# Reshaping an antibody interface against an NTF2 family protein

The target is a nuclear transport factor 2 (NTF2) family protein from Pseudonocardiaceae.

Target sequence: MTGPDAVSVLAGFYDSYRSRNWSELAERTGPDAVWRQAASLPWAGEWKGADGFAAMMARIAECATLTVTGNRSTALGADGVLVEVDATFTARTSGRSLDTRVLELYRVRDGLVDGADAFYLDTHALAGLLAESAGPR

Starting antibody Fv, numbered sequentially along each chain: VH: QVQLQQPGTELVKPGASVKLSCKASGYIFTKIPIHWVKQRPGQGLEWIGHIDPESGETNYNEKFKRMATLTVDKSSSTAYMQLSSLTSEDSAVYYCARGFSKESKGLAYWGQGTSVTVSS VL: EIQMTQTTSSLSASLGDRVTISCRASQDIDLALNWYQQKPDGTVKLLIYYAPLEDSGVPSRFSGSGSGTDYSLTISNLEQEDIATYFCQQGDSYPWTFGGGTKLEIK

All structures and binding outcomes here are computed predictions, not laboratory measurements.

## Design 1: VL Y49K

The framework substitution VL Y49K is inferior to the starting sequence by the score. Tyrosine rests against target W22 and A54 and hydrogen-bonds to D51. Lysine keeps only W22, although VH R98 gains a hydrogen bond to target S23. A charge may be a poor fit beside this largely nonpolar patch.

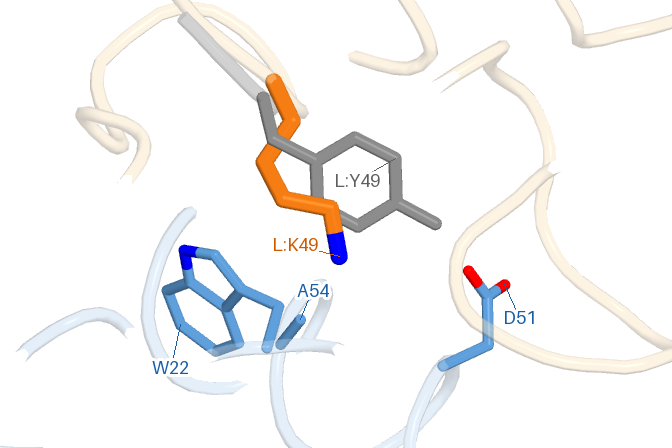
VL Y49K near target W22, D51 and A54, with the old side chain gray, the new one orange and target residues blue. Each close-up shows one of several predicted models, with close polar atoms joined by dashes; a bond that most other predictions lack is treated as absent in the text.

## Design 2: VH E103D and VL Y49F

Together, VH E103D and VL Y49F are superior by the score, and this design becomes the parent sequence. VH 103 only grazes target D51 before and after. VL F49 stays against target A54 but gives up the W22 contact and, lacking a hydroxyl, the bond to D51. These contacts do not explain the gain.

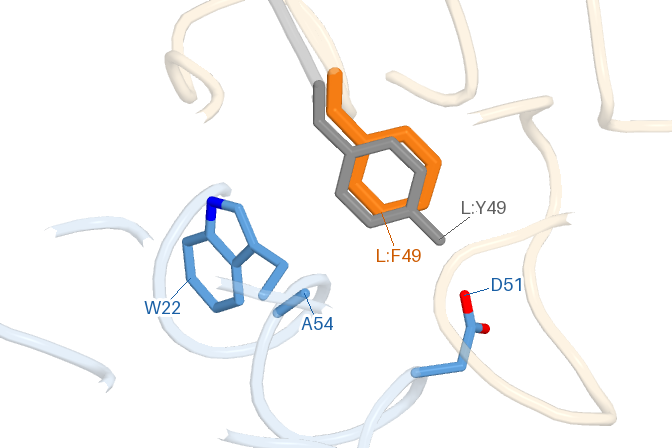
VL Y49F beside target W22, D51 and A54.

## Design 3: VH R98H and VL E54W

Pairing VH R98H with VL E54W is far inferior by the score. In the parent sequence, VH R98 brushes target S23, while VL E54 forms a salt bridge with target R20 and a backbone hydrogen bond to W22. The variant cannot be placed reliably on the target. Tryptophan may be too bulky, but either substitution could be responsible.

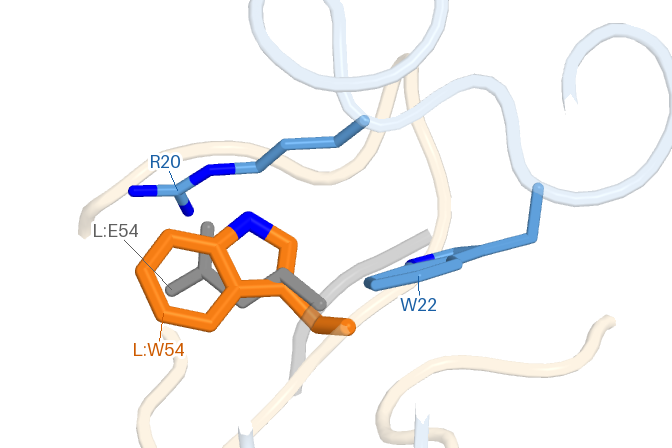
VL E54W laid onto the parent pose, with target R20 and W22.

## Design 4: VH S104K

By the score, VH S104K is far inferior. The serine only skims target D51, and with lysine the predicted binding position becomes uncertain. A nearby acid might seem to invite a positive charge, but this part of CDR-H3 may need a small residue.

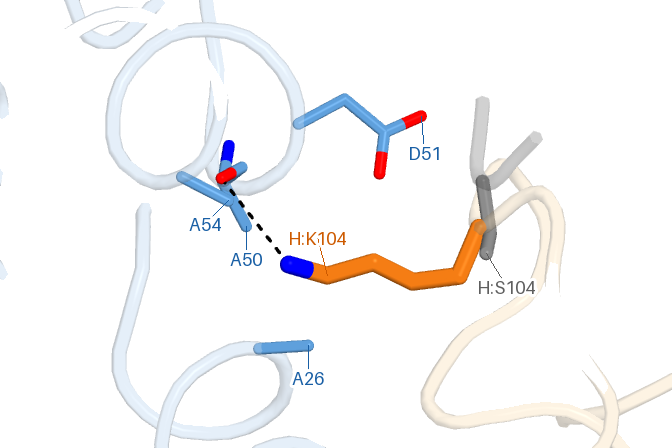
VH S104K near target A26, A50, D51 and A54.

## Design 5: VL E54L

VL E54L proves superior by the score and is carried forward. Leucine loses the salt bridge to target R20 but still lies against that residue and keeps the backbone hydrogen bond to W22. Nonpolar contact with arginine's long side chain may be sufficient here.

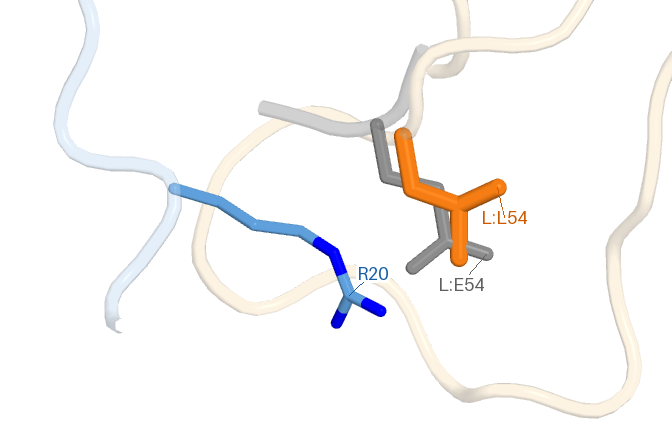
VL E54L next to target R20.

## Design 6: VH F100H

With VH F100H, the design is superior by the score and becomes the parent sequence. Histidine preserves phenylalanine's packing against target W22 and S23 and adds hydrogen bonds to the side chain and backbone of S23. The VL V58 backbone also gains a bond to target R20. A ring that can both pack and hydrogen-bond probably suits this partly polar spot.

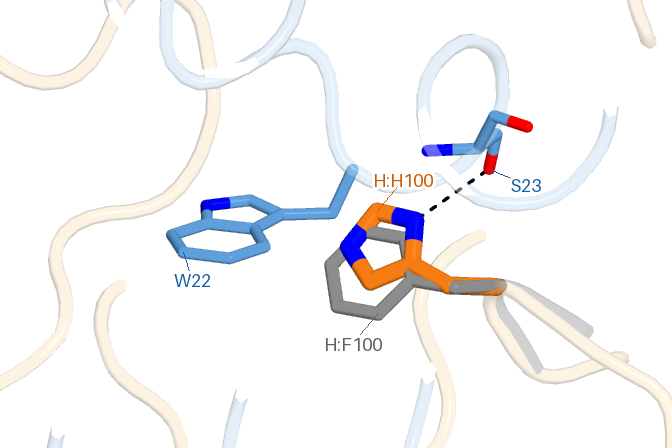
VH F100H with target W22 and S23.

## Design 7: VH R98M and VH K105I

The combination of VH R98M and VH K105I is far inferior by the score. Methionine loses arginine's faint contact with target S23, while VH 105 remains at the fringe of target D51. Elsewhere, packing disappears between VH Y109 and target S23, and between VL Y50 and target A58. One or both charged residues may help shape CDR-H3.

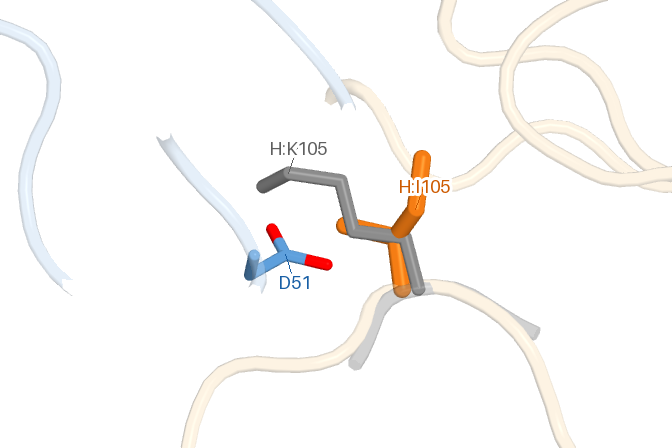
VH K105I near target D51.

## Design 8: VL L54E

The reversion VL L54E is about level by the score, so leucine stays. Glutamate restores the salt bridge with target R20, VL S56 gains packing there, and VL L53 reaches target M57. The bond from VL V58 to target R20 is lost. Leucine's earlier advantage seems to depend on the surrounding sequence.

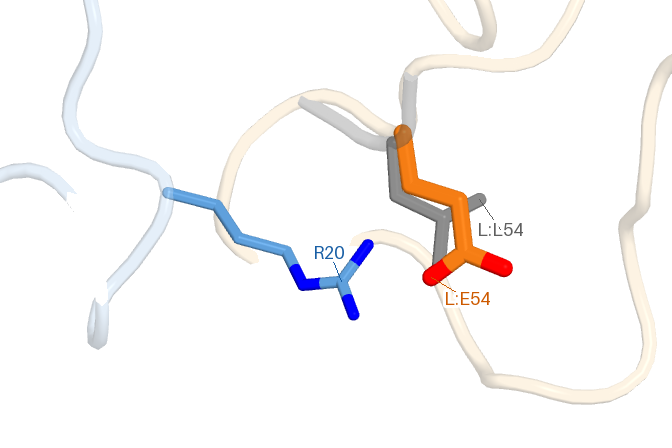
VL L54E beside target R20.

## Design 9: VH K105Y

VH K105Y comes out far inferior by the score. Where lysine hardly meets target D51, tyrosine presses against D51 and A55. VH H100 trades its hydrogen bonds with target S23 for bonding to D51, and VH Y109 loses its packing against S23. A new salt bridge from VH K102 to target D32 appears, but the added contacts apparently cannot replace those at S23.

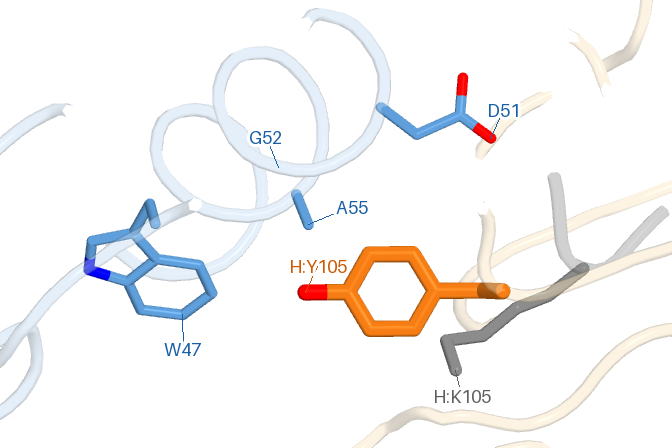
VH K105Y among target W47, D51, G52 and A55.

## Design 10: VH S55N

VH S55N leaves the score essentially unchanged and is not kept. Neither side chain makes lasting contact with the target, which fits the neutral result at this CDR-H2 position.

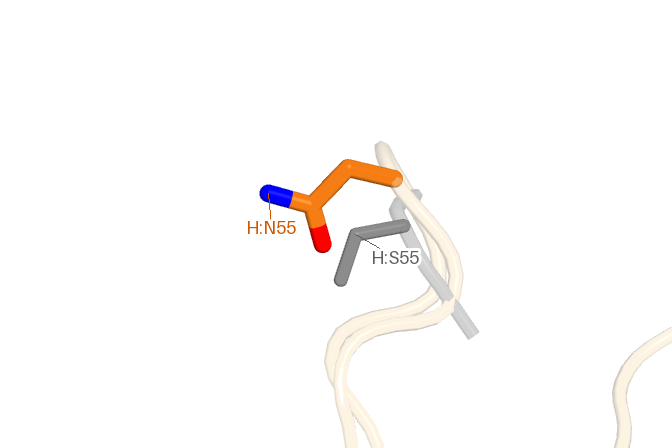
VH S55N, with no target residue close enough to draw.

## Design 11: VL D30G and VL L53I

A design carrying VL D30G and VL L53I is far inferior by the score. Glycine removes the salt bridge to target R59. Isoleucine keeps target W22 and A54 but meets A55 in place of A58. The antibody shifts, and VH H100 loses its bond to the target S23 backbone. The missing charge, the different branching or both could unsettle the fit.

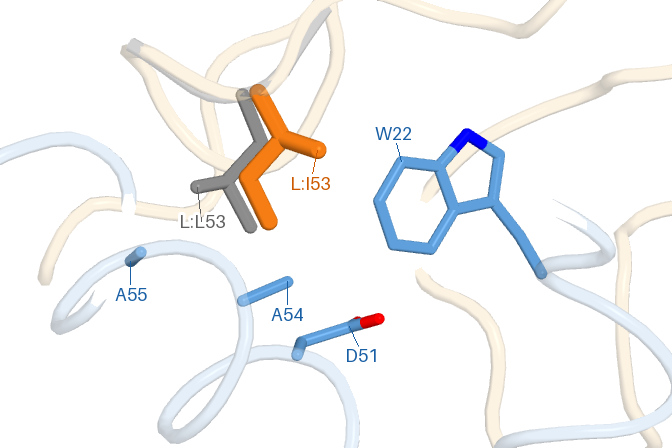
VL L53I with target W22, D51, A54 and A55, the old binder laid onto the new pose.

## Design 12: VL P52W and VL S56R

VL P52W with VL S56R is superior by the score, and both enter the parent sequence. Proline touches target A58, whereas tryptophan spreads across A61, E62 and R92. Arginine retains the backbone-to-backbone bond with target R20 and adds packing against R20 and N21. VH R98 also gains a bond to target S23. The larger side chains plausibly help by widening the interface, though their contributions cannot be separated.

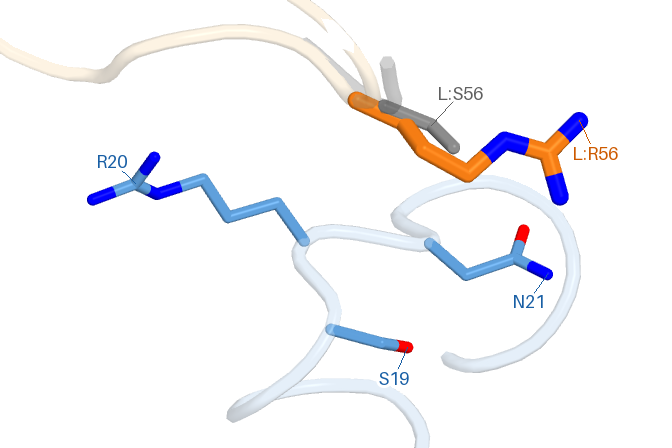
VL S56R alongside target S19, R20 and N21.

## Design 13: VL Y50T and VL D55G

By the score, VL Y50T plus VL D55G is inferior. Tyrosine hydrogen-bonds to target D51 and covers A54, A55 and A58, while threonine reaches only A58. VL 55 stays marginal to the interface, and VH R98 and H100 lose their bonds to target S23. Losing the ring is a likely cause, although glycine could also loosen the loop.

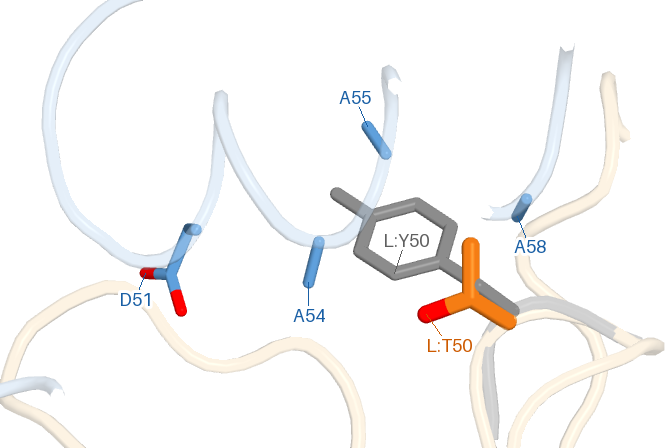
VL Y50T over target D51, A54, A55 and A58.

## Design 14: VH Y109W and VL L53S

Combining VH Y109W and VL L53S gives a far inferior design by the score. In the parent sequence, VH Y109 hydrogen-bonds to target S23, and VL L53 sits on target W22, A54, M57 and A58. No dependable pose emerges for the variant. Serine seems ill suited to that hydrophobic patch, but the bulkier VH ring may matter too.

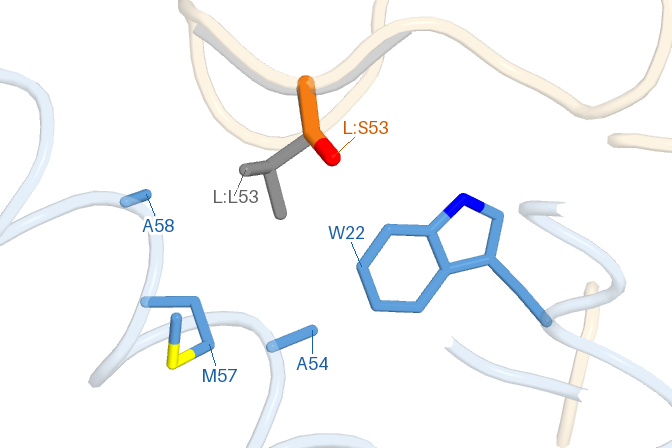
VL L53S laid onto the parent pose, with target W22, A54, M57 and A58.

## Design 15: VH S101Y and VL L54E

VH S101Y with VL L54E roughly ties the parent sequence by the score, and neither is kept. Tyrosine turns a glancing contact into packing against target A26, A50 and D51, with a hydrogen bond to D51. Glutamate regains the salt bridge to target R20. These gains may be offset as VH D103 nears the like-charged target D51 and VH R98 loses its bond to S23.

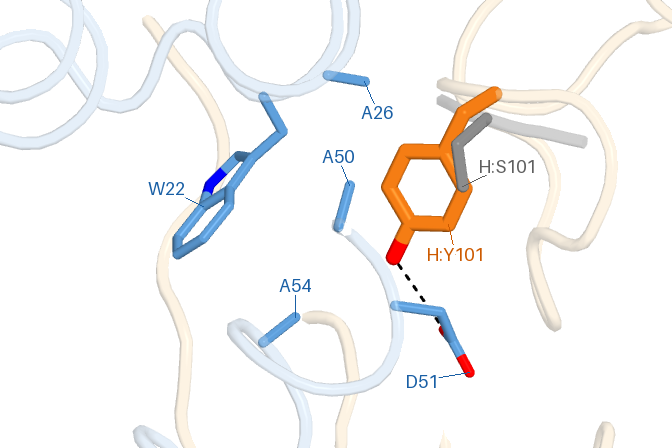
VH S101Y near target W22, A26, A50, D51 and A54.

## Design 16: VL L31F

VL L31F is far inferior by the score. Leucine fits against target A58, R59 and E62, but phenylalanine touches only R59. The salt bridge from VL D30 to target R59 and the hydrogen bond from VL S67 to target E62 also vanish, suggesting that the rigid ring crowds its neighbors.

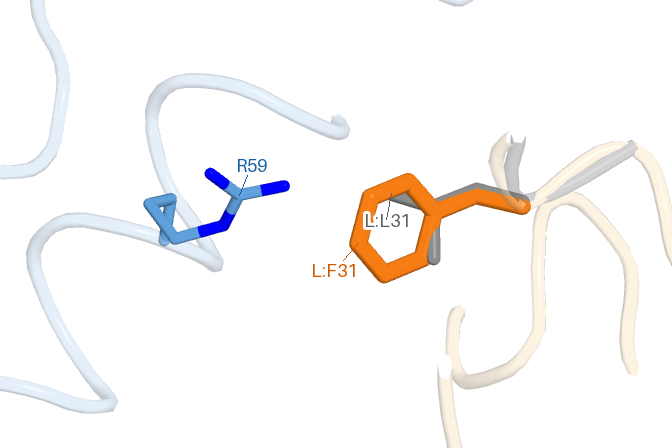
VL L31F beside target R59, the old binder laid onto the new pose.

## Design 17: VL F49G

VL F49G is on a par with the parent sequence by the score, and phenylalanine stays. Glycine gives up the packing against target W22 and A54, so the ring appears dispensable here. The earlier result with lysine may therefore reflect its charge more than lost packing.

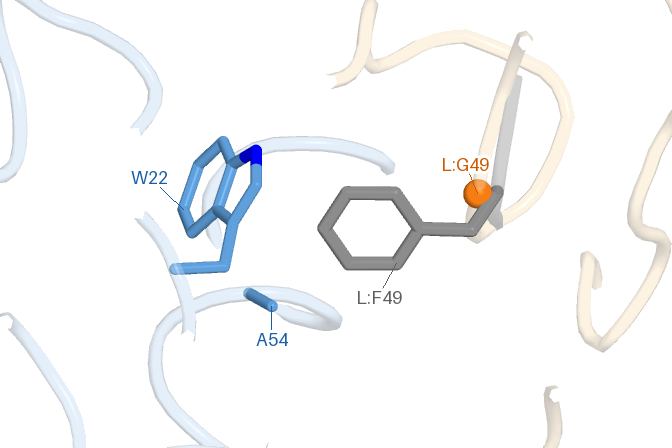
VL F49G near target W22 and A54.

## What this target wants from a binder

The best sequence is design 12, far superior to the start by the score and with a confidently predicted interface. It carries VH F100H and E103D, plus VL Y49F, P52W, E54L and S56R.

Final sequence: VH: QVQLQQPGTELVKPGASVKLSCKASGYIFTKIPIHWVKQRPGQGLEWIGHIDPESGETNYNEKFKRMATLTVDKSSSTAYMQLSSLTSEDSAVYYCARGHSKDSKGLAYWGQGTSVTVSS VL: EIQMTQTTSSLSASLGDRVTISCRASQDIDLALNWYQQKPDGTVKLLIFYAWLLDRGVPSRFSGSGSGTDYSLTISNLEQEDIATYFCQQGDSYPWTFGGGTKLEIK

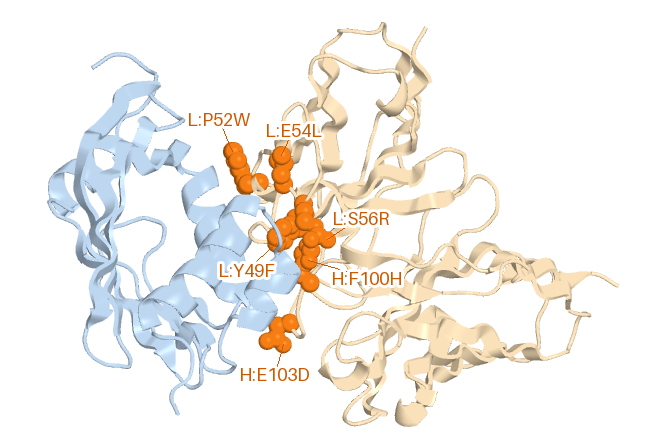
The final complex, with the target pale blue, the binder pale orange and side chains that differ from the start as orange spheres.

The predictions favor hydrophobic and aromatic cover for target W22 and the helix running from D51 to E62: leucines at VL 31 and 53, tyrosine at VL 50 and probably tryptophan at VL 52. VL D30 and S67 supply polar partners for target R59 and E62.

Around target S23, they favor hydrogen-bonding side chains, most clearly histidine at VH 100, alongside VH R98 and Y109. Target R20 to W22 is held by backbone bonds and packing from VL L54 and R56, with no salt bridge required.

The predictions argue against a large ring at VL 31 or VH 105, and against lysine at VL 49 or VH 104. Paired substitutions also suggest caution in shrinking VL Y50, altering VL D30 or L53, or removing the positive charges at VH 98 and 105. Extra contacts bring no predicted gain when they displace VH H100 from target S23.